User: The target is the RCK N-terminal domain of YugO, a putative potassium channel protein from Bacillus subtilis: RDHIILIGWNEKTNRLLKDLQLAAPSKTVVLIDESLTEGPLIENVHFIRGHAADDGTLKRANITEAESVMITADQYKSETDADMLSVLTLLSVKGLNPLAYCIVEILTDRFVTNAERAGANQIIG

The starting antibody Fv, numbered sequentially along each chain, is: VH: EVQLVQSGAEVKKPGSSVKVSCKASGGSSIKYAFSWVRQAPGQGLEWMGGILPLLGIPNYAQKFQGRVTITADESTSTAYMELSSLRSEDTAVYYCARDARLLPPGNFDSWGQGTLVTVSS VL: NFMLTQPHSVSESPGKTVTISCTRSSGDIRNYYVYWYQQRPGSAPTTVIYRNNKRPSGVPDRFSGSIDSSSNSASLTISGLKTEDEADYYCQSLEDSSGNLVFGGGTKLTVL

Predicted starting complex, target first:
Amino acid sequence: RDHIILIGWNEKTNRLLKDLQLAAPSKTVVLIDESLTEGPLIENVHFIRGHAADDGTLKRANITEAESVMITADQYKSETDADMLSVLTLLSVKGLNPLAYCIVEILTDRFVTNAERAGANQIIG
Amino acid sequence: EVQLVQSGAEVKKPGSSVKVSCKASGGSSIKYAFSWVRQAPGQGLEWMGGILPLLGIPNYAQKFQGRVTITADESTSTAYMELSSLRSEDTAVYYCARDARLLPPGNFDSWGQGTLVTVSS
Amino acid sequence: NFMLTQPHSVSESPGKTVTISCTRSSGDIRNYYVYWYQQRPGSAPTTVIYRNNKRPSGVPDRFSGSIDSSSNSASLTISGLKTEDEADYYCQSLEDSSGNLVFGGGTKLTVL
Repeated sequence: RDHIILIGWNEKTNRLLKDLQLAAPSKTVVLIDESLTEGPLIENVHFIRGHAADDGTLKRANITEAESVMITADQYKSETDADMLSVLTLLSVKGLNPLAYCIVEILTDRFVTNAERAGANQIIG
Repeated sequence: EVQLVQSGAEVKKPGSSVKVSCKASGGSSIKYAFSWVRQAPGQGLEWMGGILPLLGIPNYAQKFQGRVTITADESTSTAYMELSSLRSEDTAVYYCARDARLLPPGNFDSWGQGTLVTVSS
Repeated sequence: NFMLTQPHSVSESPGKTVTISCTRSSGDIRNYYVYWYQQRPGSAPTTVIYRNNKRPSGVPDRFSGSIDSSSNSASLTISGLKTEDEADYYCQSLEDSSGNLVFGGGTKLTVL
């Protein structure tokens, strides 16, 4: 289906959604967030409440047909715990779809190598 | 359909720099990934690097790291590639190409007409 | 760091079928999309296959792509060859950890 999966609702993903609405308004986006109760009311943006490292959550997001995945750091965790969760999520995504292009936010130098080895296609800080 | 129009041919001396422009028109705004690919006379295609304008992140082939700078100006829908410390083996046609996907590089669905850069003493 | 190896040239008669191979030197080809480009003399390349086996709008269905995991290779198959198919063909794929894009060496197709 060639959709984009955004993991985490925050200022970065909100800004990216606005840019996508301007650049490619027909592009399907799936937003995954564990704490948000309802997603933004935006055409072609679908919201899934769940833990992104869970296979069930990723399957509901149709991970096997996803074009790309952007994993943002959990803003409610310490930098270390956020990075550990991001690497775990990346492992789950790549396990279900090794062809998905994965952009991962990593906050500490300690976990950059782990994200690379887990299959990140691009790491942002 | 997006059209990519590149700047004109250039003749350069070894050791100098060249900056090639690539202006996108048509379709949506310039938010897509752009890559630069070169082709020496009689040779195959060689990826130099690209930029993700939505994220502002350039990515360079290791061979060109330190010599190439790729930028984009969203307000003018123009991408730029600057190659420094030119050598005779840098003589090539330089293409800009747009990735059909918004985030991941790899599917170049639009190509510029090419810019010949000749490096001679 | 990897290479994509293509035959230097292939030839076949109009109406026949040709297959151009693209062998990946390292990494499992199933984990990296393969793209195919056609380049006619004096022109910029154009996409004929993306994401292993998909055709862009306007590309005839006689162009097809496939993956052979046992040989770690991709193939571009052109059936019902026409003289306008005479061109150079390049495969391209992604290097995982570096973000590099790599082109194959190119294959010159001659339609006799």

All structures and binding outcomes here are predictions from modelled complexes, not measurements.

What is the net effect of heavy-chain S29→W with light-chain N31→W and D96→N?

Advisor: A predicted loss in binding. Light-chain N31 originally rests against target P98, while the other two positions only graze the target. The variant has no reliable pose. Bulky tryptophans may fit poorly, but no single change can be blamed.

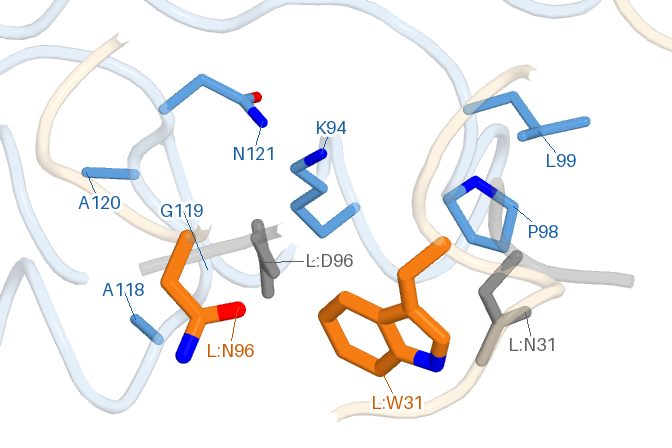
Light-chain N31→W and D96→N, old side chains gray and new orange, with target P98, A120 and N121 in blue. Here and below, any dashes link polar atoms that lie close in one sampled model; the text goes by what most predictions agree on, which may be fewer bonds.

User: How does light-chain R30→G affect affinity?

Advisor: Predicted affinity holds. Arginine and glycine both merely brush target L99, and contacts elsewhere are both gained and lost.

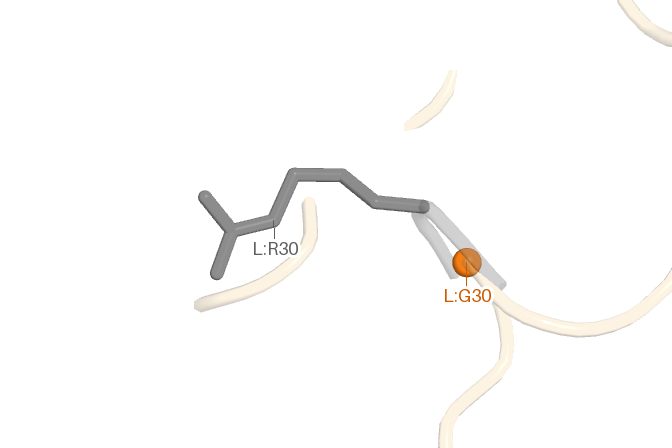
Light-chain R30→G, with no target residue close enough to draw.

User: With only heavy-chain K31→S, would binding stay the same?

Advisor: Yes, in the model. Lysine's salt bridge to target D19 disappears, and serine just grazes target A23. That bridge may be dispensable, or offset by a new one between heavy-chain R101 and target D2.

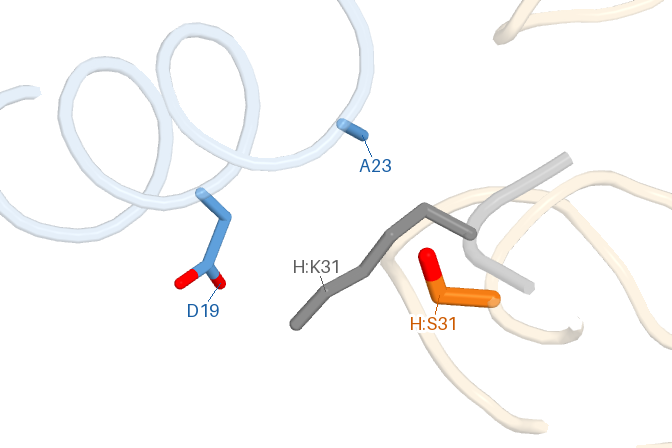
Heavy-chain K31→S beside target D19 and A23.

User: What do heavy-chain L54→F and light-chain N31→F do overall?

Advisor: They weaken predicted binding. The leucine lies against target L16 and D19, and the asparagine against target P98. The rings may be too large, but without a dependable pose that remains a guess.

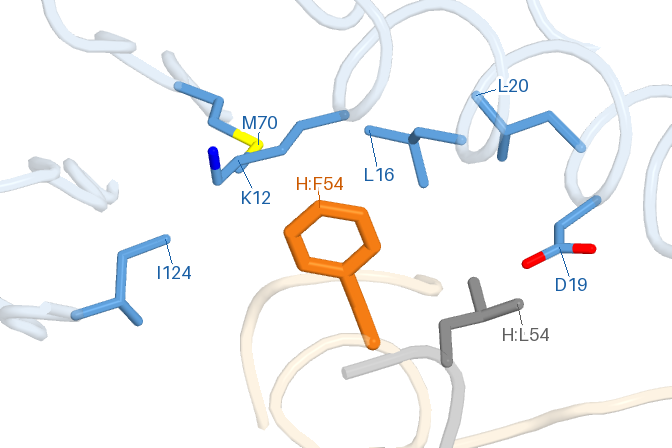
Heavy-chain L54→F near target L16, D19 and L20.

User: How does heavy-chain R101→A alter affinity?

Advisor: Computed affinity is about unchanged, although alanine gives up arginine's packing, salt bridge and backbone hydrogen bond with target E67. A new bridge from light-chain K54 to target D2 may compensate.

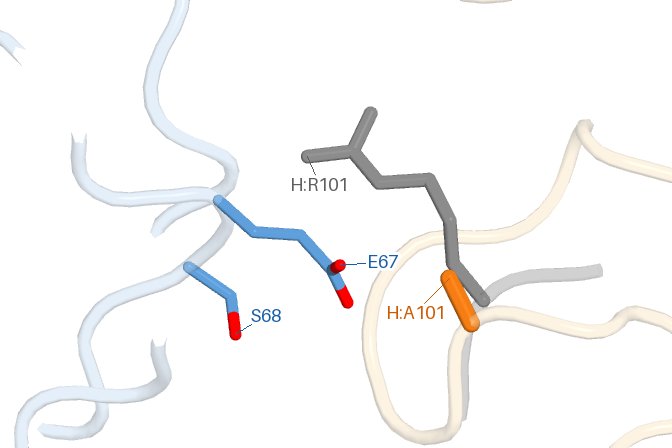
Heavy-chain R101→A beside target E67 and S68.

User: Would binding hold steady with heavy-chain Y32→D and light-chain D96→Q?

Advisor: Yes, it is expected to. The heavy-chain position loses faint contact with target A23 and A24, while glutamine hydrogen-bonds to the backbone of target G119. The starting design remains the incumbent.

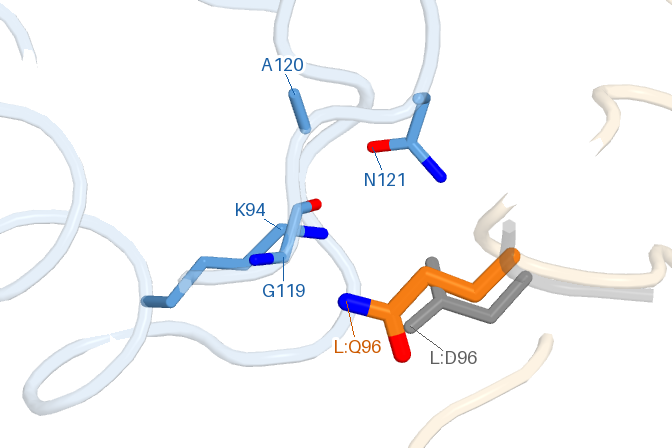
Light-chain D96→Q near target G119, A120 and N121.

User: What is the net effect of heavy-chain R101→N?

Advisor: A predicted gain, making this the incumbent. Asparagine still packs against target E67, without the salt bridge or hydrogen bond. Since alanine hardly reaches E67 and brings no gain, a compact polar side chain may be the better fit.

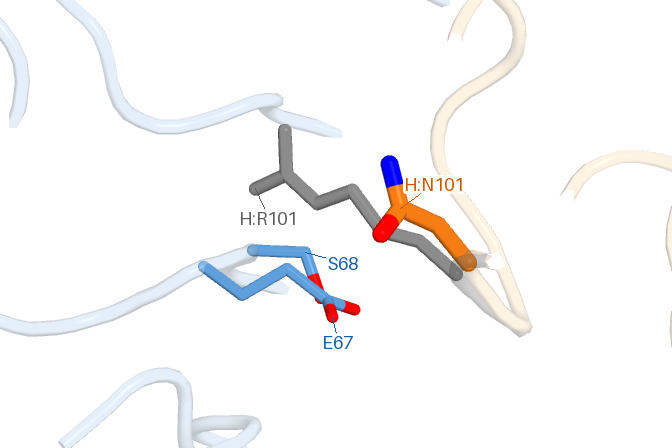
Heavy-chain R101→N beside target E67 and S68.

User: How do heavy-chain P104→A and light-chain S97→G affect affinity?

Advisor: They raise predicted affinity, and both are carried forward. Alanine keeps proline's contact with target Y101 but leaves target E67, while light-chain position 97 has no lasting contact either way. Heavy-chain L103 now reaches target L16, and light-chain L94 regains target Y101. Either change could loosen its loop and help those leucines settle.

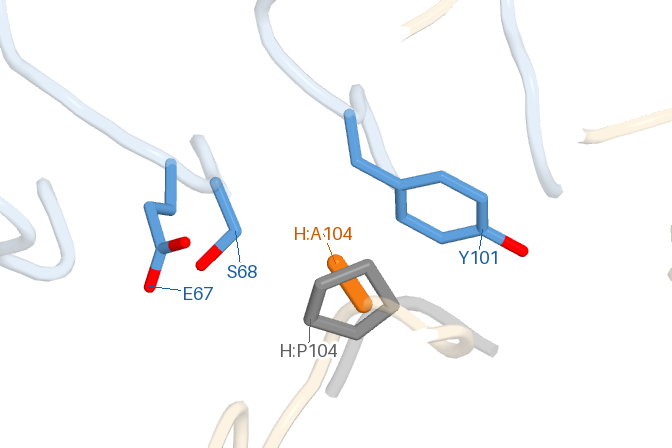
Heavy-chain P104→A with target E67, S68 and Y101.

User: Would binding stay level with heavy-chain S28→L and K31→V plus light-chain K54→Q?

Advisor: Yes, as modelled. Valine covers target D19, L20 and A23, where lysine meets only A23. The new leucine finds no stable partner, and glutamine removes a positive charge near target R1. However, heavy-chain L54, L102 and L103 each lose contact along the target helix, perhaps cancelling any benefit.

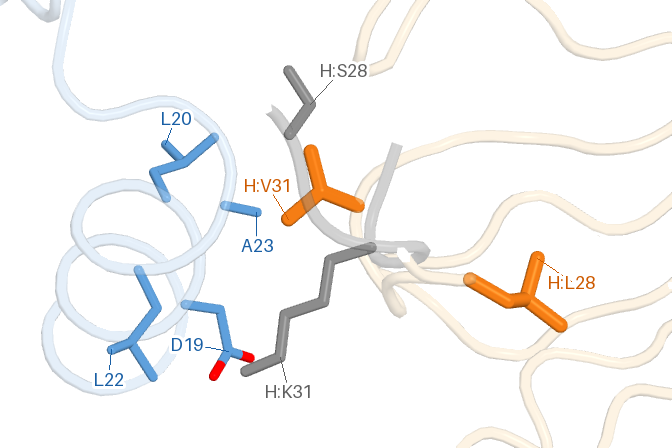
Heavy-chain K31→V and S28→L along target D19, L20, L22 and A23.

User: What is the net result of light-chain R30→G on this incumbent?

Advisor: A computed loss. Both residues only skim target P98 and L99, so direct contacts don't explain it. Light-chain R51 moves near the like-charged target K27, which might contribute. A change tolerated in one background can be costly in another.

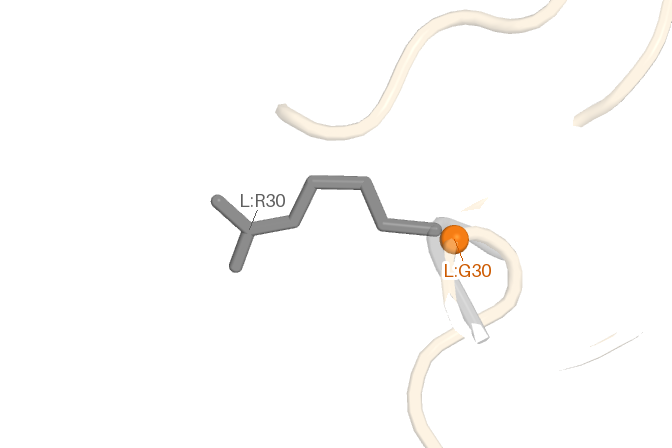
Light-chain R30→G, with no target residue in drawing range.

User: How does affinity respond to heavy-chain A104→L with light-chain R51→N?

Advisor: It is predicted to stay about level. Leucine adds contact with target E67 while keeping target Y101, but asparagine forfeits arginine's salt bridges to target D2 and E67. This trial cannot separate their effects.

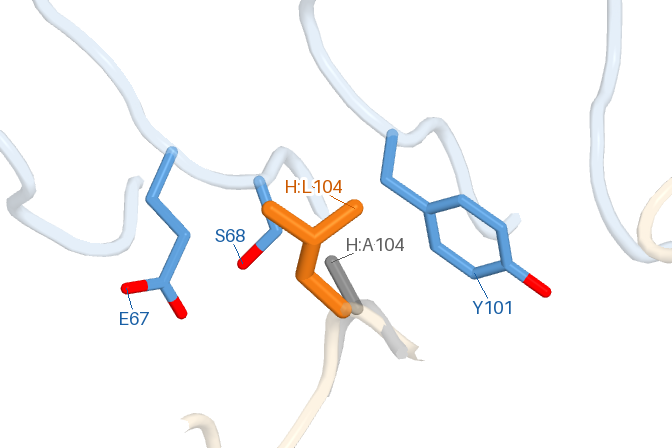
Heavy-chain A104→L beside target E67, S68 and Y101.

User: With light-chain Y50→K, R51→V and L94→F, would binding match the incumbent's?

Advisor: Roughly, the prediction says. Valine loses those same bridges, phenylalanine takes over leucine's contact with target Y101, and framework position 50 has no consistent contact before or after. A new hydrogen bond from heavy-chain Y32 to target D19 may balance the loss.

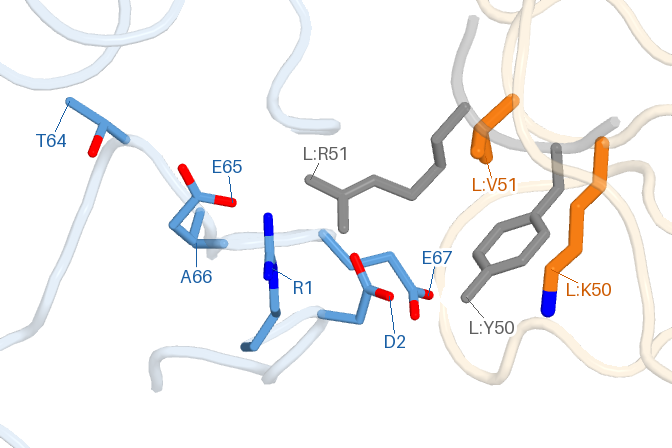
Light-chain R51→V and Y50→K near target R1, D2 and E67.

User: What is the net effect of heavy-chain A104→L with light-chain Y50→K?

Advisor: A large predicted loss. Leucine again adds target E67 to its Y101 contact, lysine finds no partner, and heavy-chain L103 leaves target L16. The earlier trials with these changes show the same shifts, so they don't explain the drop. Both of those also replace light-chain R51, suggesting that keeping it alongside the new lysine or leucine may be unfavorable.

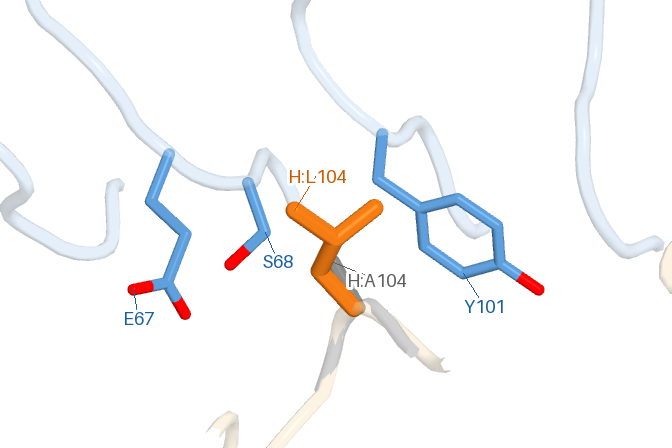
Heavy-chain A104→L with target E67, S68 and Y101.

User: How do heavy-chain F108→L and light-chain R30→G affect affinity?

Advisor: Modelled affinity hardly moves. Neither residue at heavy-chain 108 engages the target steadily, and glycine retains only a glancing contact with target L99. Since R30→G alone hurts this incumbent, F108→L may compensate indirectly.

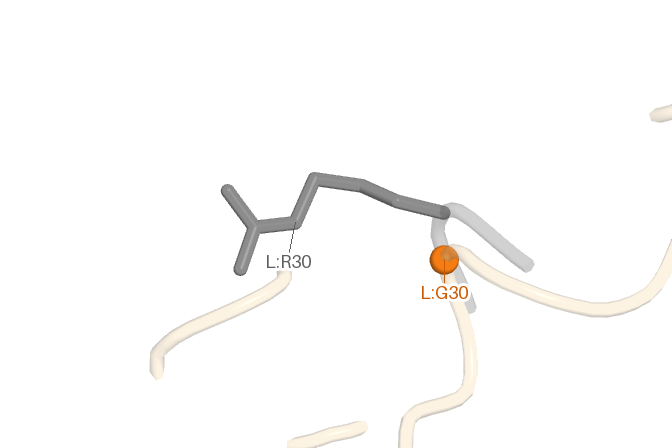
Light-chain R30→G, with no target residue near enough to show.

User: Would binding stay the same with heavy-chain L52→I and light-chain L94→E and D96→T?

Advisor: No, it is predicted to increase, and all three join the incumbent. Glutamate trades leucine's packing against target Y101 for a hydrogen bond to target N121. Isoleucine newly brushes Y101, while light-chain position 96 still lacks a steady partner. Heavy-chain N59 also gains a hydrogen bond to target Q122. These polar contacts plausibly help, though no change is tested alone.

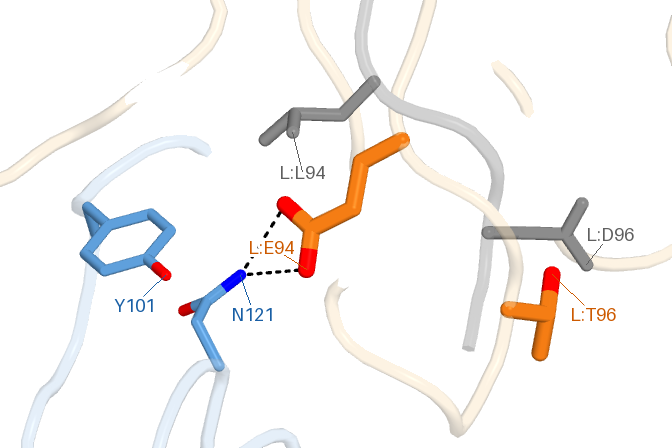
Light-chain L94→E and D96→T near target Y101 and N121.

User: What is the overall effect of heavy-chain I57→Y with light-chain R51→Y?

Advisor: A predicted loss, so the incumbent stays. The heavy-chain tyrosine keeps isoleucine's contact with target Q122, reaches target I124, and hydrogen-bonds to Q122 and the backbone of target I123. Yet heavy-chain N59 loses its bond to Q122, and the light-chain tyrosine exchanges the salt bridge with target D2 for packing against target R1. Those losses may outweigh the additions.

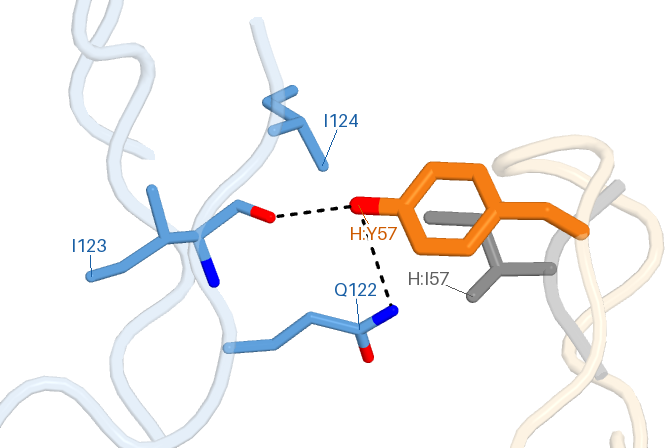
Heavy-chain I57→Y beside target Q122, I123 and I124.

User: Which design is best overall, and what does this target want?

Advisor: The best carries heavy-chain L52→I, R101→N and P104→A with light-chain L94→E, D96→T and S97→G. It has a confidently modelled interface and is predicted to bind far better than the start: VH: EVQLVQSGAEVKKPGSSVKVSCKASGGSSIKYAFSWVRQAPGQGLEWMGGIIPLLGIPNYAQKFQGRVTITADESTSTAYMELSSLRSEDTAVYYCARDANLLAPGNFDSWGQGTLVTVSS VL: NFMLTQPHSVSESPGKTVTISCTRSSGDIRNYYVYWYQQRPGSAPTTVIYRNNKRPSGVPDRFSGSIDSSSNSASLTISGLKTEDEADYYCQSEETGSGNLVFGGGTKLTVL

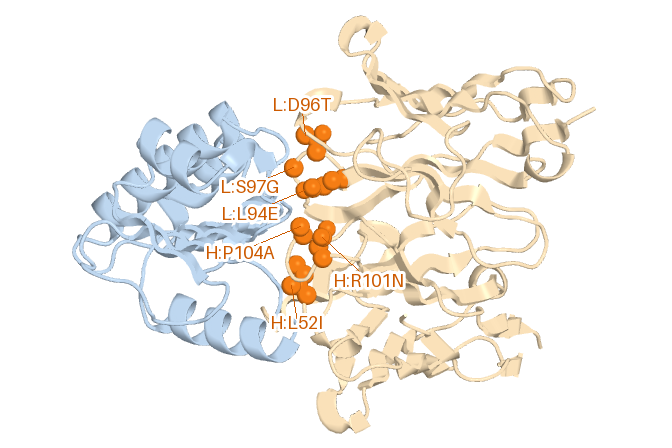
The final complex, target pale blue and binder pale orange, with side chains that differ from the start as orange spheres.

The predictions favor an aliphatic center. Heavy-chain L54 and L102 cover target L20, heavy-chain L103 meets target I4, L16 and I103, and heavy-chain L55 also touches I103. Beside them, compact residues do well: heavy-chain N101 against target E67, and heavy-chain A104 and P105 against target Y101.

Around that center, the favored design has hydrogen bonds from light-chain E94 to target N121 and heavy-chain N59 to target Q122, with light-chain Y33 against target L99. Light-chain R51 forms a salt bridge with target D2, though some combinations tolerate its loss.

The predictions discourage light-chain R30→G alone in the improved background, and especially heavy-chain A104→L paired with light-chain Y50→K. They also disfavor the combinations that put aromatics at heavy-chain 29, 54 or 57 and light-chain 31 or 51, although none of those changes is isolated.